# Side-chain substitutions in an antibody against YbeY

The target is endoribonuclease YbeY from Thermus thermophilus: MVEVVRNKRPPRGLVPRLRRALAALMEELGVGDKGVTVILTGDRRLRALKREWWGEDEATDVLSFPHYEPGDPFVPPHLGDIWISLDTARRQAEARGASLEEEVLVLAAHGLWHLLGHDHQKEEDWEGFRRVQERILAL

The starting antibody Fv, with its heavy chain (HC) and light chain (LC) each numbered sequentially: VH: EVQLVESGGGVVQPGRSLRLSCAASEFTEGWYMDHWVRQAPGKGLEWVALIDQFGSLKYYADSVKGRFTISRDNSKNTLYLQMNSLRAEDTAVYYCARSILDPYLGYTSTGVWGQGTTVTVSS VL: EIVMTQSPAFMSATPGDKVNISCKASQDIEAELNWYQQKPGEAAIFIIQEASNLLPGISPRFSGSGYGTDFTLTINNIESEDAAYYFCLQTFKHPRTFGGGTKVEIK

In silico complex, binder last:
């Protein structure tokens, strides 16, 4: 189940599209029986969260907070939370010539991949992120 | 509601060690951090250390860095503070506390502080 | 580390008063400031997050304001149960640091 919390107000249609596409992606990745929460917020809140919880003072577009230890073979019913800045998403969408809806989907897929225990500290790790980001746009 | 219970305090001589424990009454869903905060007799609060729920992120106050180590055992839902090379100025009531990130509220919601355990460092 | 300066250190109030407690940071901390209430012999209670956000279950007589370096906790229509120590805490940068505290007494 995909829940969406609107800390910042998105355009009409974005939330239903996000729910449907992310749920479909989760089904394809074998976690369709799990839950995730997506929080749509702004730059200030995400920057503060990154400083508070990660000790970094950098702008960011998405943060993932898994509710289980990454790499643990036992996956709980709720995977965790994905926080997305609509402010950054708008800027990134404009820069790429994409819609805000498409950018939010890409960020949600990115966040989900993190919740499933992946990171991109090495270059080969980015292929998984690119794949799920491309896939969610087709769903 | 989660309850936090500290233990392991006592009277020790300078230079010795103590290990404090903080047992949580239930597992917390979500993302959280655990903290140690201390209060010297008649003094204000001093933040001591924090650790994230998985033990990967740790921070210390400058006054204890290099002497104190925060850790956790998630199988026991227990937070620890290893205090080495204790000094008279470490005398305080030590509290543990849990901060929980609440996605619905959009900010960190702190739950509960423990009742504290007393550490006295004296000759 | 960031130094937090509270004032006054002590105050005495009469029930019904409006009370202001100041907290000043040694550098810009945006809105990353929390307020706590501590009654004698008890653990502290979290009352205000991010300068102005009142926690659930906390009386609406409490409010917070400020941004950058200057912050205020306000207690409207103060009551006898509000007698406590009040502490600010910056969460902007590690290590986190408390202010020195303000003791509020009710006559």
């Amino acid at each position: 189940m995909v829940e969406v919390v609107r800390n910042k107000r998105p355009p009409r249609g974005l939330v239903p599209r996000l729910r449907r596409a992310l749920a479909a992606l989760m089904e394809e990745l074998g976690v369709g029986d799990k839950g995730v929460t997506v929080i749509l917020t702004g730059d200030r809140r995400l920057r503060a969260l990154k400083r508070e919880w990660w000790g970094e003072d950098e702008a960011t577009d998405v943060l993932s907070f898994p509710h289980y230890e990454p790499g643990d073979p036992f996956v709980p019913p709720h995977l965790g939370d994905i926080w997305i800045s609509l402010d950054t998403a708008r800027r990134q969408a404009e820069a790429r010539g994409a819609s805000l809806e498409e950018e939010v989907l890409v960020l949600a897929a990115h966040g989900l991949w993190h919740l499933l225990g992946h990171d991109h500290q090495k270059e080969e790790d980015w292929e998984g992120f690119r794949r799920v980001q491309e896939r969610i746009l087709a769903l | 509601e989660v309850q936090l219970v500290e233990s392991g305090g006592g009277v020790v001589q300078p230079g010795r060690s103590l290990r404090l424990s903080c047992a949580a009454s239930e597992f917390t869903e979500g993302w959280y951090m655990d903290h140690w905060v201390r209060q010297a007799p008649g003094k204000g609060l001093e933040w001591v250390a924090l650790i994230d729920q998985f033990g990967s992120l740790k921070y210390y106050a400058d006054s204890v860095k290099g002497r104190f180590t925060i850790s956790r055992d998630n199988s026991k839902n227990t937070l620890y503070l290893q205090m080495n090379s204790l000094r008279a100025e470490d005398t305080a009531v030590y509290y543990c506390a849990r901060s929980i990130l609440d996605p619905y509220l959009g900010y960190t919601s702190t739950g509960v502080w423990g009742q504290g355990t007393t550490v006295t460092v004296s000759s | 580390e960031i130094v937090m300066t509270q004032s006054p250190a002590f105050m005495s109030a009469t029930p019904g008063d409006k009370v202001n407690i100041s907290c000043k940071a040694s550098q810009d901390i945006e809105a990353e400031l929390n307020w706590y209430q501590q009654k004698p012999g008890e653990a502290a209670i979290f009352i205000i997050q991010e300068a102005s956000n009142l926690l659930p279950g906390i009386s609406p007589r409490f409010s917070g304001s400020g941004y950058g370096t200057d912050f205020t906790l306000t207690i409207n229509n103060i009551e006898s149960e509000d007698a406590a120590y009040y502490f600010c805490l910056q969460t902007f940068k590690h290590p986190r640091t408390f202010g020195g505290g303000t003791k509020v007494e009710i006559k």

All structures and binding outcomes here come from prediction, and none has been measured.

1. Is predicted binding better after HC Met33→Lys in CDR-H1, or not? Better, yes. Methionine rests against target Glu52 and Trp53. Lysine keeps the Trp53 contact and adds a hydrogen bond to the Glu52 backbone, so a long chain with a polar tip appears to suit this spot. HC Glu29 and Trp31 also gain hydrogen bonds, while HC Phe54 and Leu57 each lose a packing contact. This design becomes the reference for comparison.

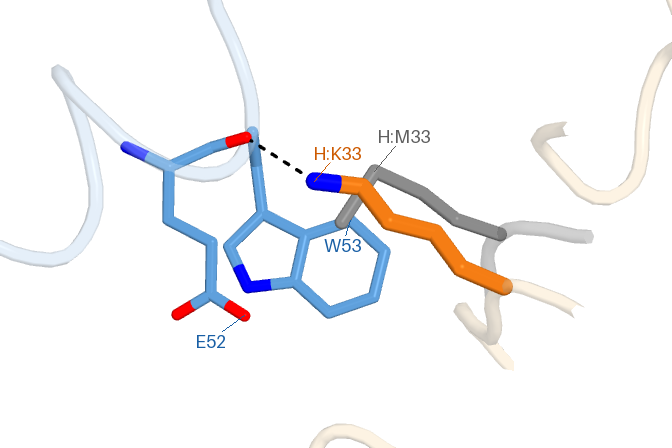
HC Met33→Lys beside target Glu52 and Trp53, with the old side chain gray, the new one orange and target residues blue. Each close-up shows one of several predicted models, with close polar atoms joined by dashes; the text follows the consensus of the predictions, so the two can differ.

2. Is HC Phe54→Val, in CDR-H2, a predicted upgrade? No, a large downgrade. The phenylalanine ring lies against target Glu69, and with valine the complex can no longer be modelled with confidence. A short, branched side chain probably cannot replace the ring's reach and broad face. Phenylalanine stays.

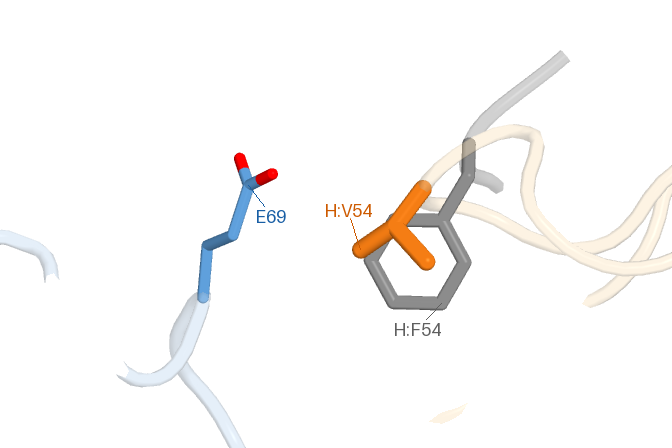
HC Phe54→Val with target Glu69.

3. How would HC Tyr32→Leu with HC Gln53→Arg change the interaction with the target? It is predicted to weaken it. Tyrosine and leucine both just graze target Trp53, while HC position 53 trades a faint contact with Trp53 for one with target His67. HC Phe54 even regains target Tyr68. These contacts do not explain the loss, and neither substitution is kept.

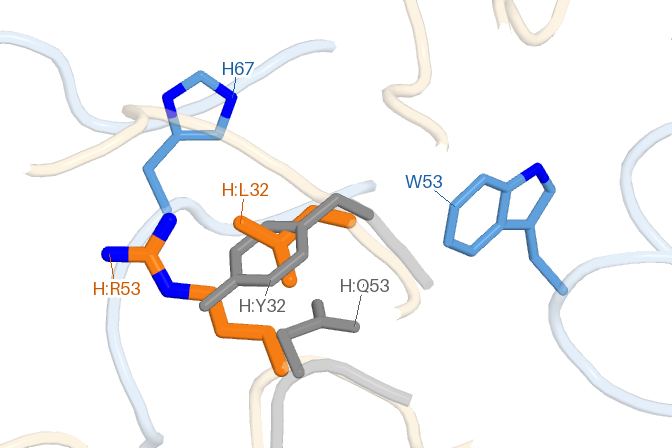
HC Gln53→Arg and HC Tyr32→Leu with target Trp53 and His67.

4. Could HC Glu29→Tyr, HC Pro103→Ala and LC Ala31→Val give the binder a tighter hold? No, the predicted hold is looser. Tyrosine gives up the glutamate's hydrogen bond and packing with target His67. In CDR-H3, proline covers target Ile39 and Asp81, whereas alanine reaches only Ile39. Valine loses a faint touch on target Arg44. Either HC loss could matter, but their effects cannot be separated. The reference stands.

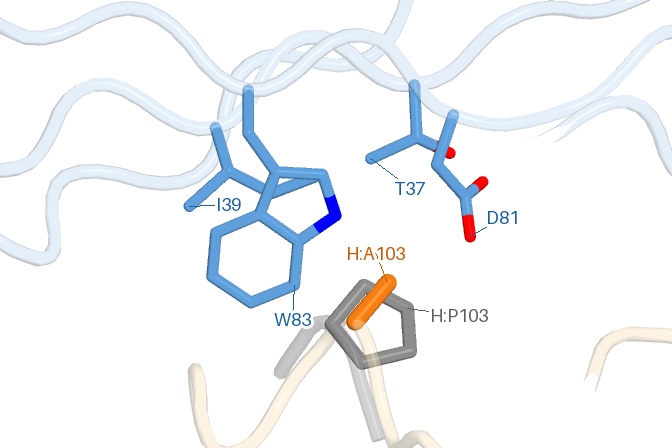
HC Pro103→Ala with target Thr37, Ile39, Asp81 and Trp83.

5. Does the model favor binding after HC Asp52→Asn, LC Thr91→Asn and LC Arg96→Lys, or not? It does. LC Arg96 gives up its salt bridge with target Glu52, but HC Lys33 now forms one. LC Asn91 brushes the same glutamate, and HC position 52 has no lasting target contact before or after. Removing a nearby negative charge and a competing arginine may free HC Lys33 to pair with target Glu52, though no substitution is tested alone. All three enter the reference.

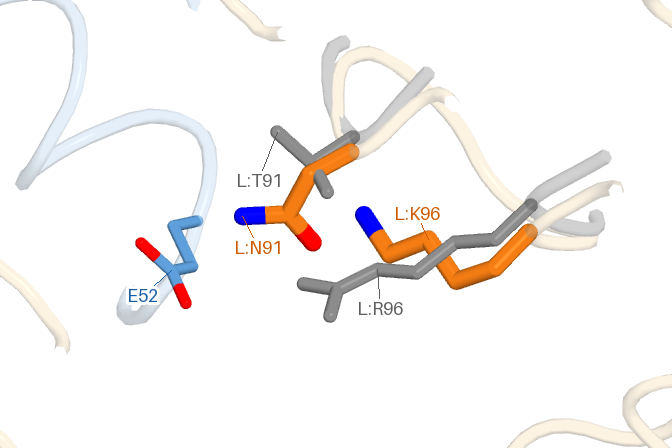
LC Arg96→Lys and LC Thr91→Asn with target Glu52.

6. Is HC Thr108→Trp with LC Glu30→Tyr an upgrade? No, the prediction is a steep downgrade. Tryptophan packs against target Trp53 but forfeits threonine's hydrogen bond to target Glu52. Tyrosine replaces salt bridges to target Arg47 and Arg51 with a glancing contact on Arg44. Aromatic bulk seems a poor exchange for polar partners along this charged helix, and both substitutions are dropped.

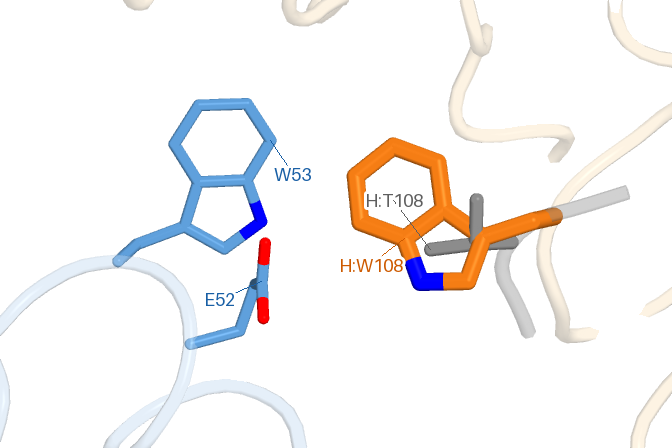
HC Thr108→Trp with target Glu52 and Trp53.

7. What would HC Tyr32→Trp, HC Phe54→Tyr and HC Leu101→Phe do to the interaction? They are predicted to weaken it greatly, leaving no reliable bound arrangement. In the reference, HC Leu101 nestles among target Trp53, Phe65 and Trp83, HC Phe54 lies on Glu69, and HC Tyr32 skims Trp53. All three side chains grow, so crowding is plausible, though its source is unclear. None is retained.

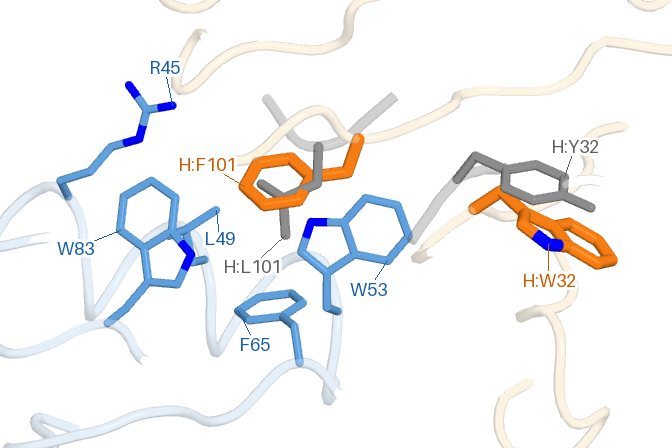
HC Leu101→Phe and HC Tyr32→Trp with target Arg45, Leu49, Trp53, Phe65 and Trp83.

8. Could HC Glu29→Ser, HC Trp31→Tyr and HC Tyr107→Phe tighten the hold? No, the predicted hold stays similar. Serine lets go of target His67. Tyrosine still covers target Trp53, Phe65 and Pro66, but lacks tryptophan's contact with Trp54 and its hydrogen bond to the Pro66 backbone. Phenylalanine only skims target Arg45, where tyrosine packed, and Trp83. Keeping a ring at HC position 31 may preserve enough of the interface to absorb these losses. The reference is unchanged.

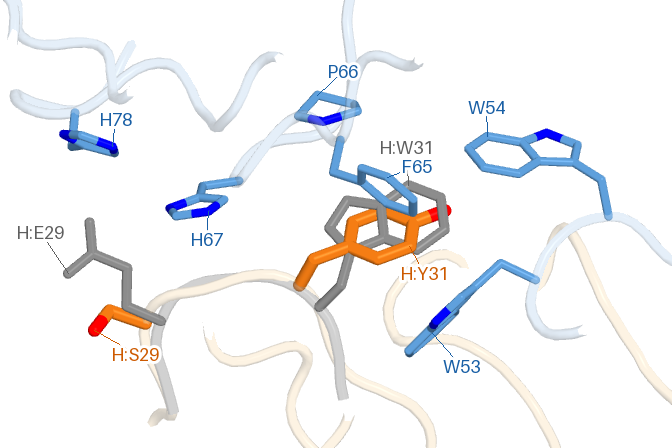
HC Trp31→Tyr and HC Glu29→Ser with target Trp53, Trp54, Phe65, Pro66, His67 and His78.

9. Is predicted binding better after HC Tyr32→Trp, HC Gln53→Asp and HC Leu101→Phe, or not? Not. It is far worse, with no trustworthy placement on the target. The original tyrosine and glutamine hardly meet target Trp53, whereas the leucine packs into the aromatic cluster. Sharing two substitutions with design 7 casts suspicion on HC Trp32 and Phe101 without distinguishing them. All three are discarded.

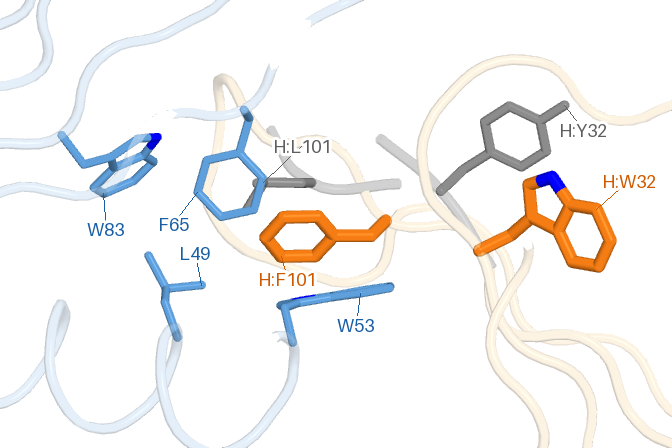
HC Leu101→Phe and HC Tyr32→Trp with target Leu49, Trp53, Phe65 and Trp83.

10. Is HC Leu101→Phe with LC Phe92→Tyr a predicted upgrade? No, a severe downgrade, again without a dependable complex. LC Phe92 normally rests on target Arg51, and tyrosine adds only a hydroxyl. HC Phe101 is common to this design and designs 7 and 9. Although it is never tested alone, the likely inference is that the space among target Trp53, Phe65 and Trp83 fits leucine but not a larger, rigid ring. The reference stands.

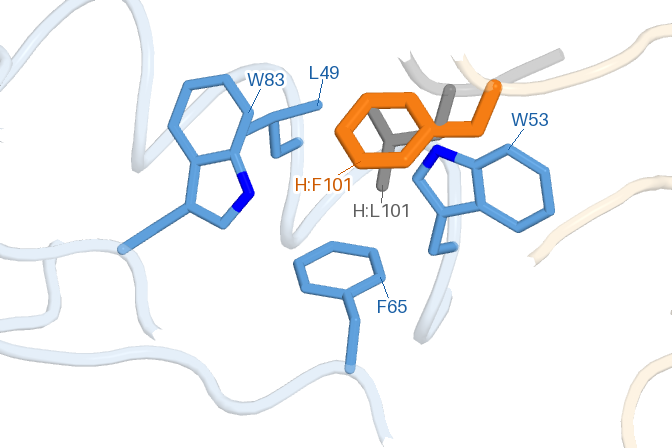
HC Leu101→Phe with target Leu49, Trp53, Phe65 and Trp83.

11. How would HC Tyr107→Arg with LC Ala31→Val change the interaction? It is predicted to strengthen it. Arginine packs on target Arg45 as tyrosine did, despite bringing like charges together; the salt bridge from LC Glu50 to Arg45 may soften the repulsion. Valine packs on target Arg44, where alanine had no lasting contact. HC Thr108 gains packing on target Glu52 and Trp53, while LC Glu30 loses its bridge to Arg47. Valine made no such contact in design 4, so its value may depend on context. Both substitutions join the reference.

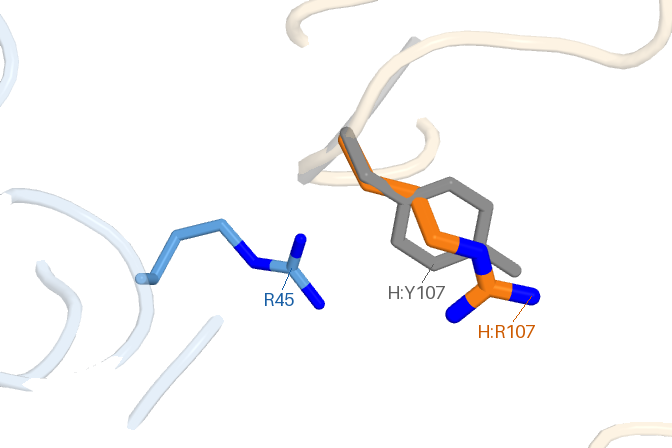
HC Tyr107→Arg with target Arg45.

12. Could HC Leu105→Gln, HC Thr108→Ala and LC Phe92→Tyr give a tighter hold? No, a looser one is expected. Alanine loses all of threonine's hydrogen bonding and packing with target Glu52 and Trp53. Glutamine grazes target Asn7 as leucine did, and tyrosine preserves the packing and backbone hydrogen bond with target Arg51. Losing threonine is the likeliest cause, though HC Glu29 and Pro103 also shed contacts. Nothing is carried forward.

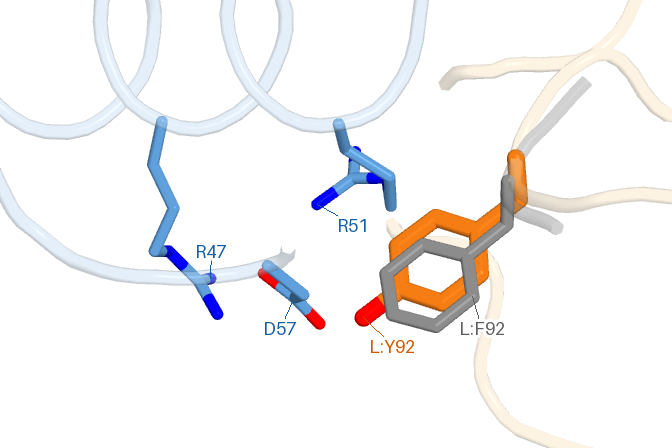
LC Phe92→Tyr with target Arg47, Arg51 and Asp57.

13. Is modelled binding better after HC Tyr32→Ile and LC Phe92→Thr, or not? Not. It is worse. Isoleucine remains as marginal to target Trp53 as tyrosine was. Threonine scarcely reaches target Arg51, losing both the ring's packing and the backbone hydrogen bond. An aromatic face suits an arginine side chain, and its removal may outweigh a new contact between HC Leu101 and target Leu49. Neither substitution is kept.

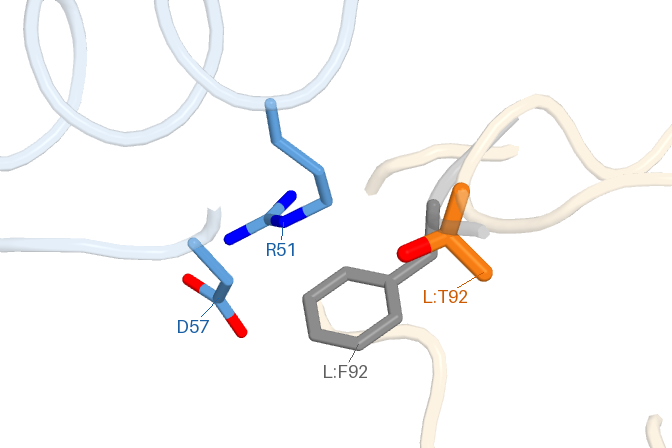
LC Phe92→Thr with target Arg51 and Asp57.

14. Do HC Trp31→Leu, HC Tyr59→Phe and LC Phe92→Tyr make an upgrade? No, a large predicted downgrade. Leucine still touches target Trp53 and Phe65 but loses Trp54 and Pro66, including the hydrogen bond. HC Phe59 packs more closely on target Gly55, and LC Tyr92 retains the Arg51 contacts. HC Glu29 and Pro103 again shed contacts. Set beside the tolerated tyrosine of design 8, this suggests HC position 31 needs a broad ring. The reference stands.

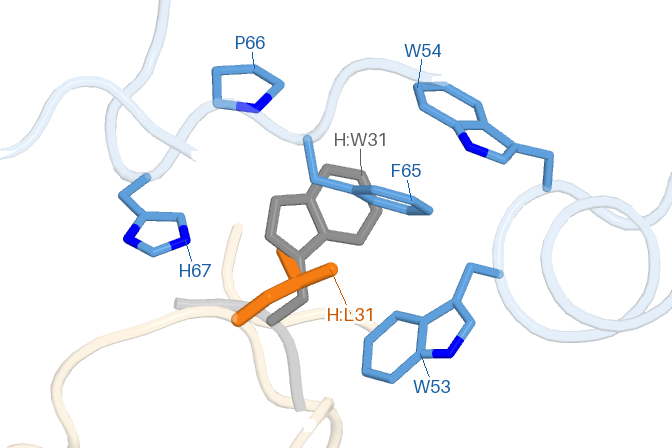
HC Trp31→Leu with target Trp53, Trp54, Phe65, Pro66 and His67.

15. How would HC Gly30→Ser, HC Arg107→Lys and LC Glu50→Asp affect the interaction? The model says they would weaken it. Lysine still packs on target Arg45, without the close approach of like charges, and aspartate keeps the salt bridge to it. Serine grazes target Asp81 as well as His67. Next door, HC Glu29 exchanges its earlier His67 contacts for a backbone hydrogen bond. That hints at a shifted loop, but the cause is uncertain. All three are dropped.

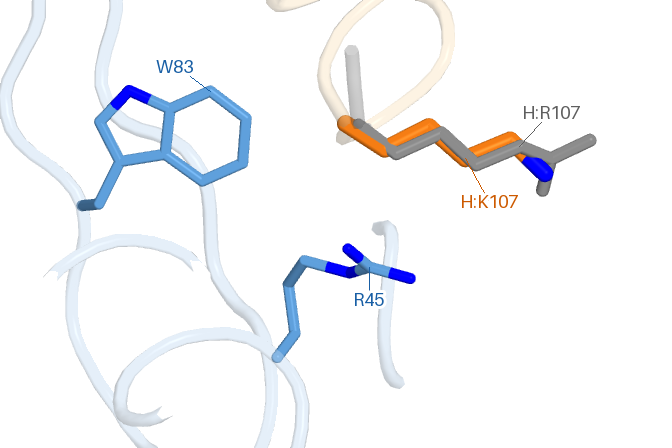
HC Arg107→Lys with target Arg45 and Trp83.

16. Could HC Tyr104→Phe, HC Leu105→Tyr and LC Glu50→Ser tighten the hold? No, it is predicted to loosen. Without its hydroxyl, HC position 104 loses the hydrogen bond to target Glu3, and its packing on Glu3 and Val5 dwindles to a touch on Val5. Serine cannot keep the salt bridge to target Arg45, and LC Glu32 loses its bridge to Arg51. HC Tyr105 merely brushes target Asn7. The lost polar pairings plausibly account for the result, and the reference stays.

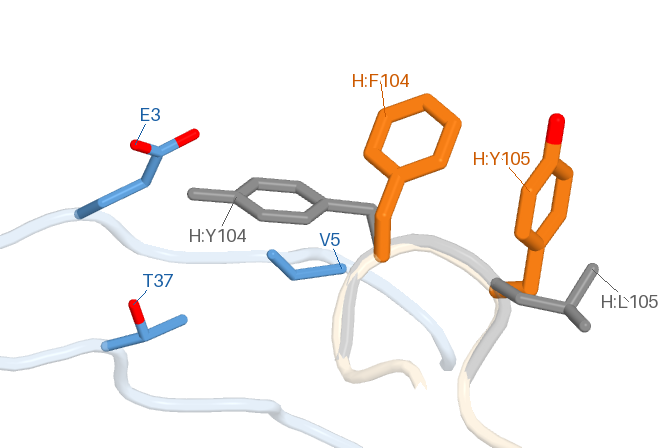
HC Tyr104→Phe and HC Leu105→Tyr with target Glu3, Val5 and Thr37.

17. Is predicted binding better after HC Leu105→Gly, or not? Not. It is worse. Both residues only graze target Asn7, so the contacts offer no explanation. Glycine may make CDR-H3 more flexible and costlier to hold in its bound shape. Leucine stays.

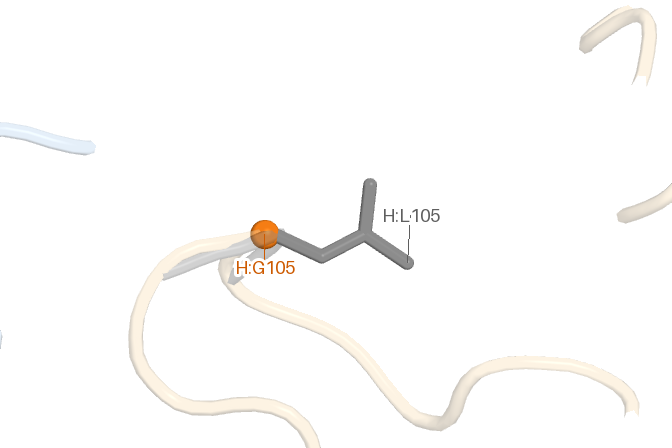
HC Leu105→Gly, with no target residue near enough to draw.

The best design overall is design 11, with a confidently modelled interface and far better predicted binding than the start. It carries HC Met33→Lys, Asp52→Asn and Tyr107→Arg, and LC Ala31→Val, Thr91→Asn and Arg96→Lys.

Its sequence: VH: EVQLVESGGGVVQPGRSLRLSCAASEFTEGWYKDHWVRQAPGKGLEWVALINQFGSLKYYADSVKGRFTISRDNSKNTLYLQMNSLRAEDTAVYYCARSILDPYLGRTSTGVWGQGTTVTVSS VL: EIVMTQSPAFMSATPGDKVNISCKASQDIEVELNWYQQKPGEAAIFIIQEASNLLPGISPRFSGSGYGTDFTLTINNIESEDAAYYFCLQNFKHPKTFGGGTKVEIK

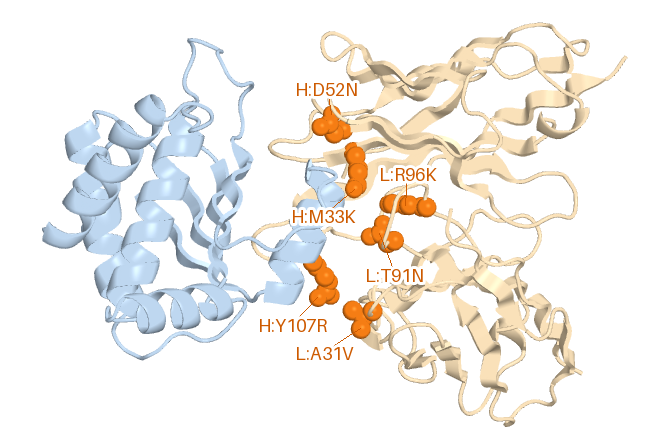
The whole final complex, with the target pale blue, the binder pale orange and side chains that differ from the start as orange spheres.

The predictions favor a close nonpolar fit to the target's aromatic cluster: tryptophan, or possibly tyrosine, at HC 31 against Trp53, Phe65 and Pro66, and leucine at HC 101 among Trp53, Phe65 and Trp83. Around these, they favor HC Phe54 on target Tyr68 and Glu69, HC Pro103 on Ile39 and Asp81, and HC Tyr104 offering its hydroxyl to Glu3.

Along the target's charged helix, they favor HC Lys33 and the small, polar HC Thr108 at Glu52, acidic LC Glu50 and Glu32 at Arg45 and Arg51, and an aromatic ring at LC 92 over Arg51. HC Arg107 and LC Val31 are favored as a pair, packing on target Arg45 and Arg44.

Designs fare worse in the model when they shrink HC Phe54 or Leu105 and, in combination with other substitutions, when they enlarge HC Leu101, replace HC Tyr32 or Thr108, remove the ring at HC 31 or LC 92, or give up LC salt bridges to the target's arginines for neutral side chains.